The starting design is a 92-residue helical minibinder that sits against an NAD-dependent protein deacylase, mainly through its first and fourth helices and its C-terminal tail. Every structure and binding effect described here is computed, not measured.

Target: MKEFISKHKNKFRRITAISGAGVSSESGIPTFRGNGGLWKNFRAEDLATPQAFRKDPKLVWEWYLWRRNVIDTKLPNRGHLALAKLEEIHPDFFLITQNVDGLHIRAGSKKLLEMHGNIFINRCTACGQESKEKISNEENLLPPKCELCGSFLRPGVVWFGESYDQKELDFSIQRMENTDLLLILGTSGSVSMPVYLTQVAKRSGSILVEVNPELSSLSSSVDFFIQGKTGEILPELTREILKARS

Starting binder: MKYESESELIREFKREMLRATSVEEARRKFGEFKREAREFPRDAQEYVDRMDELLREFMRQRRSKGHGFSREEEKEILREFGRDLLRFTPAE

Modelled complex:
């Protein structure tokens, strides 16, 4: 680690991080997906869709309120905090996250993009008004309605079958084309967005550093792989990056 | 390549296309996907047809000069094809 960072110290002006579910799982956030994330015998793939919301918006909201409650019991970990500290000191840092749990924000990250949205946002399906007001889980008060227009609110996340926001995708591409160091953190590479953004950065000449407990589908593309949990590795890695710039 | 479901096939194809390092590699991988998709019914074939349209349109727009692609042209083609792939297929 120290040797690699020292070797490339003159190349770390523009730094970007991509974080995935592995960073959140270190804080105790379950994936909520697959058989390990069942709620009332539903899979996430059955509920996180526009079709499921149209069919039974109350059921979808019950599931999201359950998820919100689970996440509310968790805290940012040392990996989240290290990235927020890196942002505070390093003038050109940006974070792109797959995670919807809001833990990066709670750790103090401000220059970030939540590509899949934020689970704590309530969005009007008609007028687009957003809020973070707490939603009652009483059955007769679901689904919640917009105060401005009376239409249903939905969770502010990207569902299966929905597209990424075009401006956010374009920004992410442009950021990858203008990145000197890309940190790839806690992602398996099973999600296409980090795979794509990693390839854009690689084709543009970025140095790619991955931190993950295990090799991922991205590991063959990176310049340096650091095996470990992001909460254990990032405090030292970010310190070494900050030392190298001086 | 053995897939247990159509969804698995589509996810793996999307990842392989996004990793392609050249237009030739992307075209070859798409050919493999088309062959694998024949063992699945409607959804994979519809996905194949949409992707085939997008790839043909990108190639037509960029072959006006009659010679191969420069390194910069290949980067642009792969970037824009990947962007459209993410735009027009379900988020995971």
């Amino acid at each position: 680690m120290k040797e690699f960072i020292s070797k490339h110290k003159n190349k770390f002006r523009r730094i970007t991080a991509i974080s995935g579910a592995g960073v959140s799982s270190e804080s105790g956030i379950p994936t909520f997906r697959g058989n390990g994330g069942l709620w009332k015998n539903f899979r996430a793939e059955d509920l996180a869709t526009p079709q499921a919301f149209r069919k039974d918006p109350k059921l979808v909201w019950e599931w999201y309120l359950w998820r919100r409650n689970v996440i509310d019991t968790k805290l940012p970990n040392r990996g989240h905090l290290a990235l927020a500290k890196l942002e505070e000191i390093h003038p050109d840092f940006f974070l792109i996250t797959q995670n919807v749990d809001g833990l990066h924000i709670r750790a103090g990250s401000k220059k970030l993009l939540e590509m899949h949205g934020n689970i704590f946002i309530n969005r009007c399906t008609a007028c687009g008004q957003e809020s973070k007001e707490k939603i009652s889980n009483e059955e007769n008060l679901l689904p919640p309605k917009c105060e401005l227009c009376g239409s249903f609110l939905r969770p502010g996340v990207v569902w299966f079958g929905e597209s990424y926001d075009q401006k956010e995708l374009d920004f992410s591409i442009q950021r990858m084309e203008n990145t000197d160091l890309l940190l790839i953190l806690g992602t398996s590479g099973s999600v296409s967005m980090p795979v794509y953004l990693t390839q854009v950065a690689k084709r543009s000449g970025s140095i790619l550093v991955e931190v993950n407990p295990e090799l991922s589908s991205l590991s063959s593309s990176v310049d340096f792989f650091i095996q470990g949990k992001t909460g254990e590795i990032l405090p030292e890695l970010t310190r070494e990056i900050l030392k190298a710039r001086s | 390549m053995k897939y247990e479901s159509e969804s698995e096939l589509i996810r793996e194809f999307k990842r392989e296309m996004l990793r392609a390092t050249s237009v030739e590699e992307a075209r070859r991988k798409f050919g493999e996907f088309k062959r694998e998709a024949r063992e699945f019914p409607r959804d994979a074939q519809e996905y194949v047809d949409r992707m085939d349209e997008l790839l043909r349109e990108f190639m037509r727009q960029r072959r006006s000069k009659g010679h191969g692609f420069s390194r910069e042209e290949e980067k642009e083609i792969l970037r824009e094809f990947g962007r459209d792939l993410l735009r027009f297929t379900p988020a995971e």

The binder's L18 and L86 rest on the target's S192 and Y196, with L86 also reaching L169 and M193. Binder residues R79 and R83 form salt bridges with target residues E177 and D170, while the tail follows the target loop around G161 to Y164.

## Lysine at 18

How would a binder carrying L18->K fare against the target? Likely worse than the starting design.

Leucine, on the first helix, packs against the target's S192 and Y196. With lysine, no reliable pose emerges, perhaps because a flexible, charged side chain is a poor partner for the tyrosine ring here.

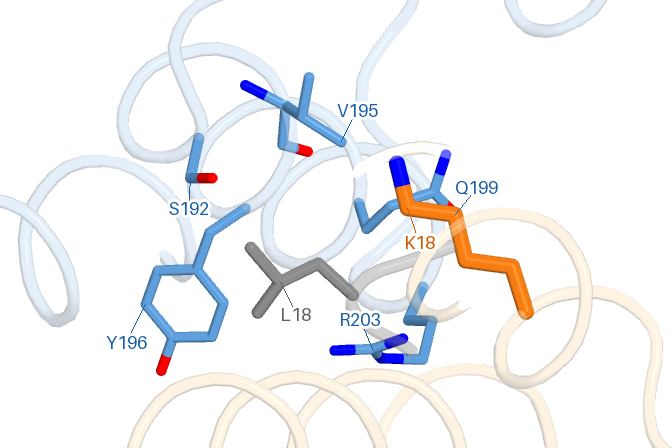
L18->K laid onto the earlier pose near target residues S192 and Y196, with the old side chain gray, the new one orange and the target blue. Only one of the repeated predictions is pictured each time, with dashes for its possible hydrogen bonds; a bond that most other predictions lack is treated as absent in the text.

## Leucine at 92

Is the E92->L variant predicted to bind more tightly than the starting design? Yes, far more tightly.

The terminal glutamate hydrogen-bonds to the target's S192 and, through its backbone, to R33. Leucine trades these bonds for packing against the target's F160, suggesting that this aromatic neighborhood favors a nonpolar side chain. The mutation is kept.

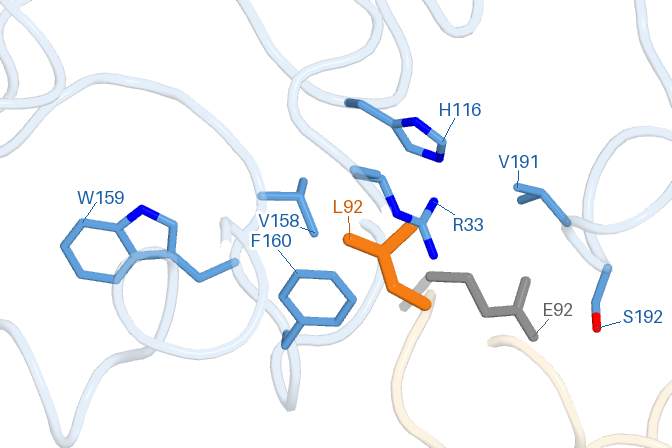
E92->L with target residues R33, F160 and S192.

## Leucine at 87

True or false: with R87->L, the binder no longer binds as well as the best design so far? False; predicted binding improves.

Arginine, on the fourth helix, hydrogen-bonds to the target's Q166. Leucine keeps packing on Q166, reaches L169 and makes a backbone hydrogen bond to S163, while the binder's L86 gains contact with target Y164. A broader nonpolar patch plausibly outweighs the lost bond. L87 carries forward alongside L92.

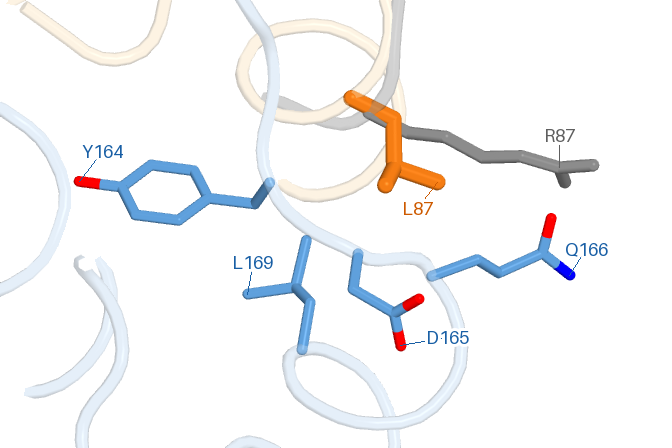
R87->L with target residues Y164, Q166 and L169.

## Methionine at 78, proline at 92

Does L78->M/L92->P make the binder stick better? No, modelled binding is far worse than for the best design so far.

On the fourth helix, L78 packs against the target's R203, whereas methionine only grazes R203 and Y196. Proline leaves F160 for the target's H116 and V191. The binder also loses backbone hydrogen bonds from R83 to target Y196 and from T89 to target S163, plus A91's packing on S163. This variant alone cannot divide the blame.

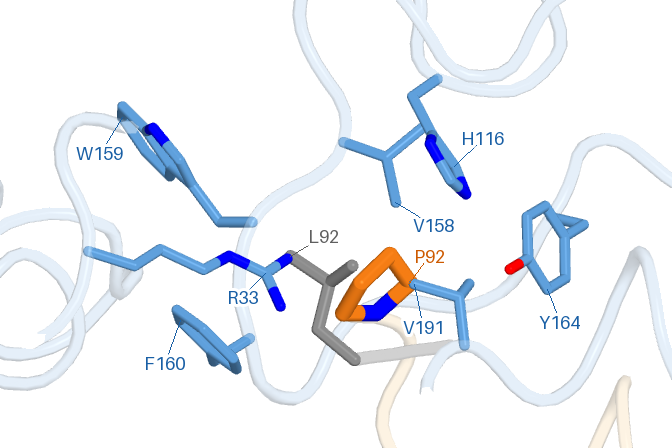
L92->P with target residues H116, F160 and V191.

## Phenylalanine at 78, arginine at 91

How would L78->F/A91->R compare with the best design so far? Likely far worse.

L78 normally leans on the target's R203, while A91 lies against S163 and Y164 and pairs its backbone with E162. The variant has no dependable pose. Both replacements are bulkier, so crowding at either site is possible.

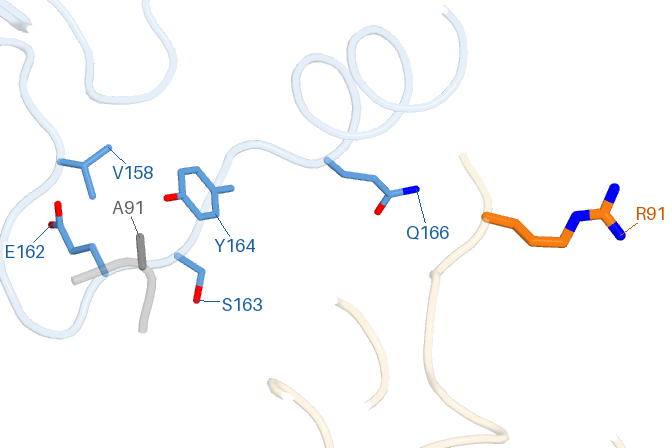
A91->R laid onto the earlier pose near target residues E162, S163 and Y164.

## Proline at 92

Does L92->P alone bind more tightly than the best design so far? No, less tightly, according to the prediction.

Where leucine packs on the target's F160, proline merely brushes F160 and Y164. The same R83, T89 and A91 contacts disappear as in the earlier pair, so the rigid ring may be shifting the tail. That pair fared worse still, suggesting that L78->M adds its own cost.

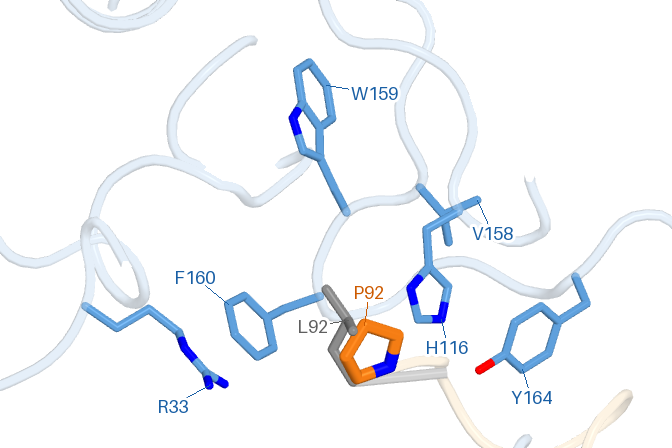
L92->P with target residues F160 and Y164.

## Tyrosine at 7

True or false: S7->Y weakens binding relative to the best design so far? True, it is expected to bind less well.

Serine, on the first helix, has no lasting target contact, whereas tyrosine reaches F160. The binder's R15 and R19 gain hydrogen bonds to the target backbone at G189 and S217, but L86 loses target M193. The new contacts may come at the expense of central packing.

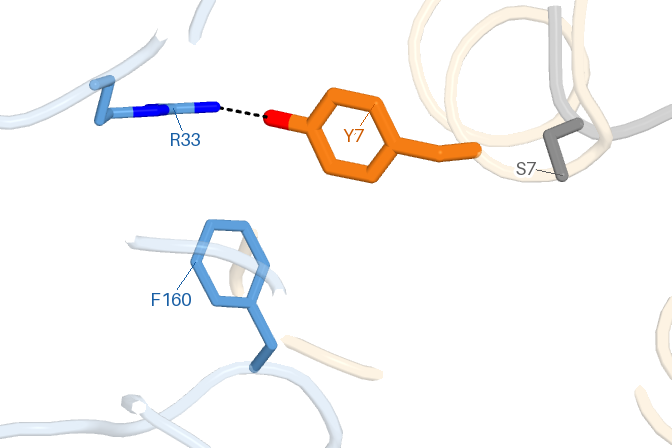
S7->Y with target residues R33 and F160.

## Leucine at 26, phenylalanine at 47

Does A26->L/Y47->F help the binder hold on? Yes, predicted binding improves over the best design so far.

These positions, on the second and third helices, make no consistent target contact before or after. Elsewhere, the binder's K14 loses target S192, R83 loses its backbone bond to Y196, and L86 loses Y164. The contacts do not explain the gain. Better packing within the binder is conceivable, but neither mutation can be credited separately. Both are kept.

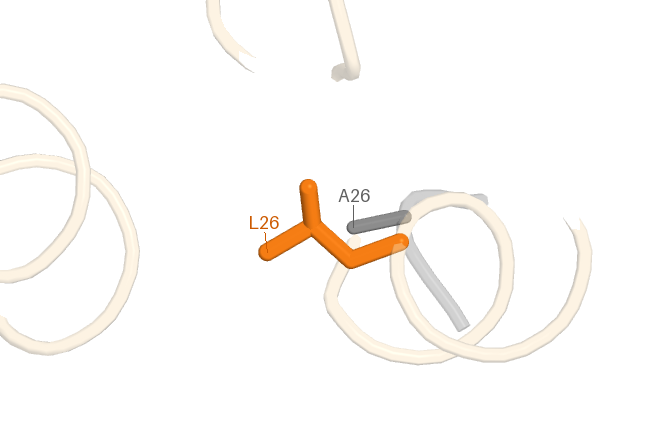
A26->L, with no target residue close enough to draw.

## Leucine at 17

How would M17->L fare against the best design so far? Likely worse.

Neither side chain at this first-helix position touches the target steadily. The binder's R15 gains packing on target S190 and L86 regains Y164, which leaves the decline unexplained.

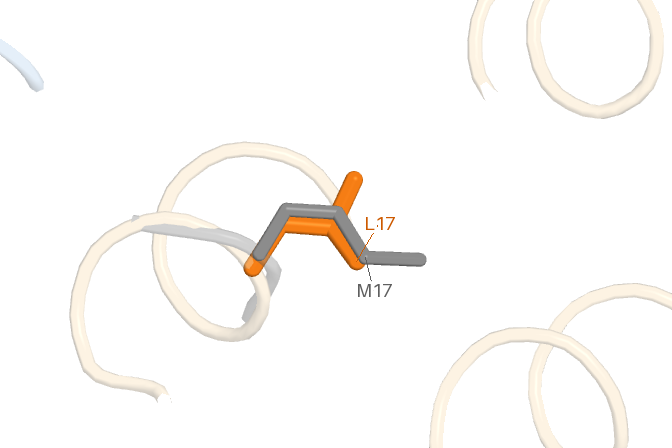
M17->L, with no target residue close enough to draw.

## Lysine at 78, isoleucine at 87

Is L78->K/L87->I expected to bind more tightly than the best design so far? No, far less tightly.

The leucines pack on the target's R203 and on Q166 and L169, respectively; the variant finds no convincing pose. Lysine could repel R203, and isoleucine's branching could suit the helix less well, but their effects cannot be separated.

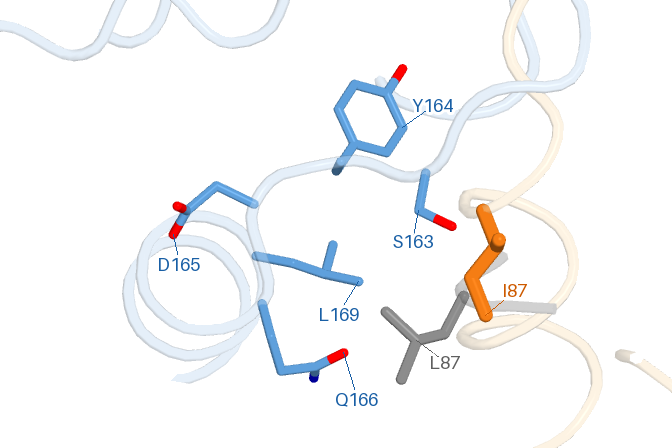
L87->I with target residues Q166 and L169.

## Proline at 92 in a new background

True or false: L92->P binds less well than the best design so far, which now includes L26 and F47? True, predicted binding drops.

Proline exchanges the target's F160 for Y164 and V191. The binder's R83 picks up target Q166, but T89 again loses its backbone bond to S163, consistent with a disturbed tail.

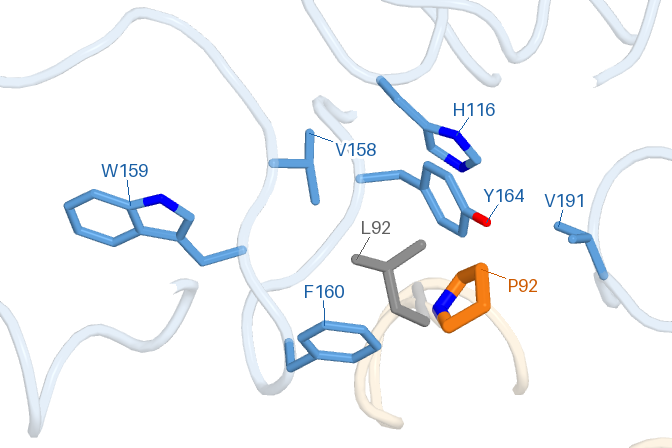
L92->P with target residues F160, Y164 and V191.

## Serine at 92

Does L92->S make the binder stick better than the best design so far? No, computed binding is worse.

Serine still touches the target's F160, but being small and polar, it probably covers the ring less effectively than leucine.

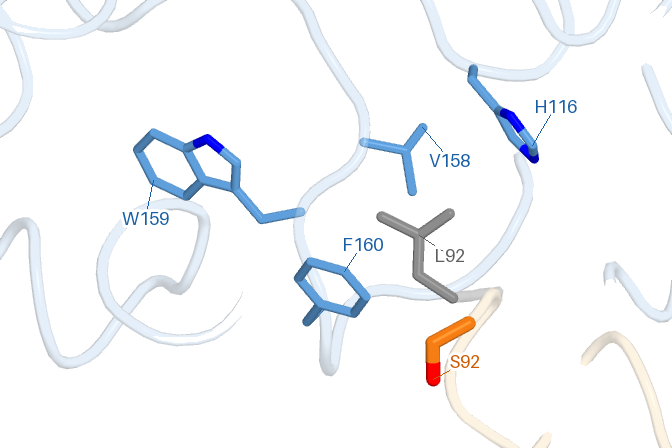
L92->S with target residues W159 and F160.

## Lysine at 79

Where would R79->K stand relative to the best design so far? Likely on par with it.

On the fourth helix, lysine preserves arginine's salt bridge to target E177, packing on I173 and backbone bond to Y196. The binder's R83 regains its backbone bond to Y196, while its E76 comes near the like-charged target E177. Either long, positive side chain seems to serve, and arginine stays.

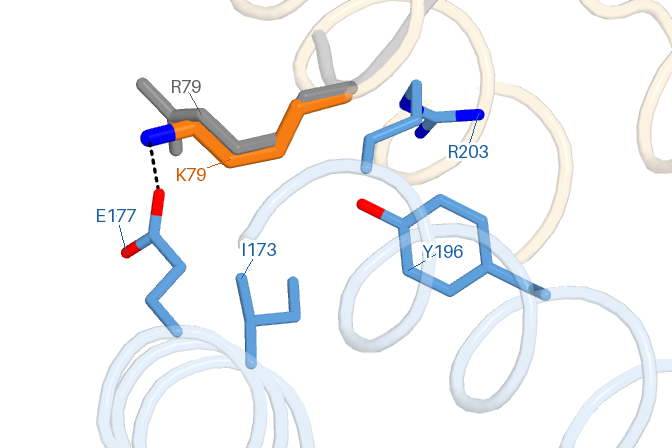
R79->K with target residues I173, E177 and Y196.

## Glycine at 79

Does R79->G bind more tightly than the best design so far? No, it is modelled to bind less tightly.

The backbone bond to target Y196 survives, but the E177 salt bridge and I173 packing vanish. Given lysine's result, those side-chain contacts probably matter, though glycine may also loosen the helix.

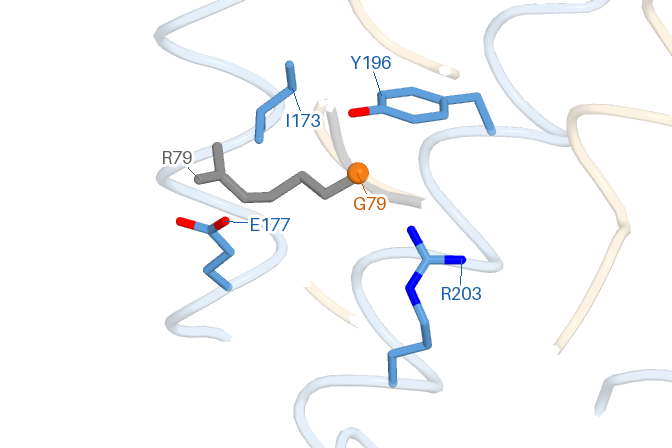
R79->G with target residues I173, E177 and Y196.

## Alanine at 92

True or false: L92->A falls short of the best design so far? True, its predicted binding is weaker.

Alanine, like serine, keeps contact with the target's F160. Being nonpolar is apparently not enough: leucine's size seems to count too.

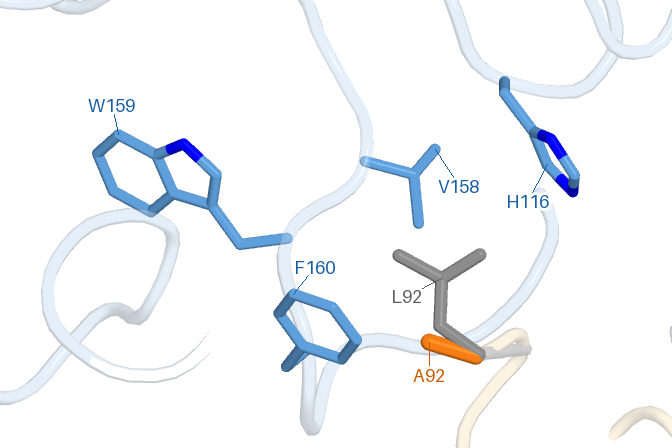
L92->A with target residues W159 and F160.

## What this target wants

The best design carries A26->L/Y47->F/R87->L/E92->L. It has a confidently modelled interface and is predicted to bind far better than the start.

Final binder: MKYESESELIREFKREMLRATSVEELRRKFGEFKREAREFPRDAQEFVDRMDELLREFMRQRRSKGHGFSREEEKEILREFGRDLLLFTPAL

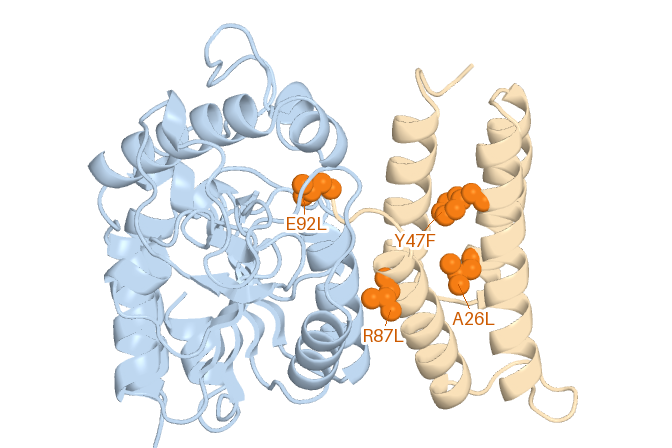
The final complex, with the target pale blue, the binder pale orange and side chains that differ from the start as orange spheres.

The predictions favor leucines at the binder's main packing sites: 18 against the target's S192 and Y196, 87 against Q166 and L169, and 92 against F160. At 79, they favor a long, positive side chain that crosses I173 to reach E177. Binder residues L86 and R83 also carry the interface, through nonpolar packing and a salt bridge to D170, although neither was mutated.

Keeping L78 beside the target's R203 and a small A91 against its loop looks safest, with the caveat that both were changed only in pairs. Away from the interface, the predictions favor L26 and F47 together, and methionine over leucine at 17. They argue against lysine at 18, tyrosine at 7, glycine at 79, and glutamate, proline or small side chains at 92.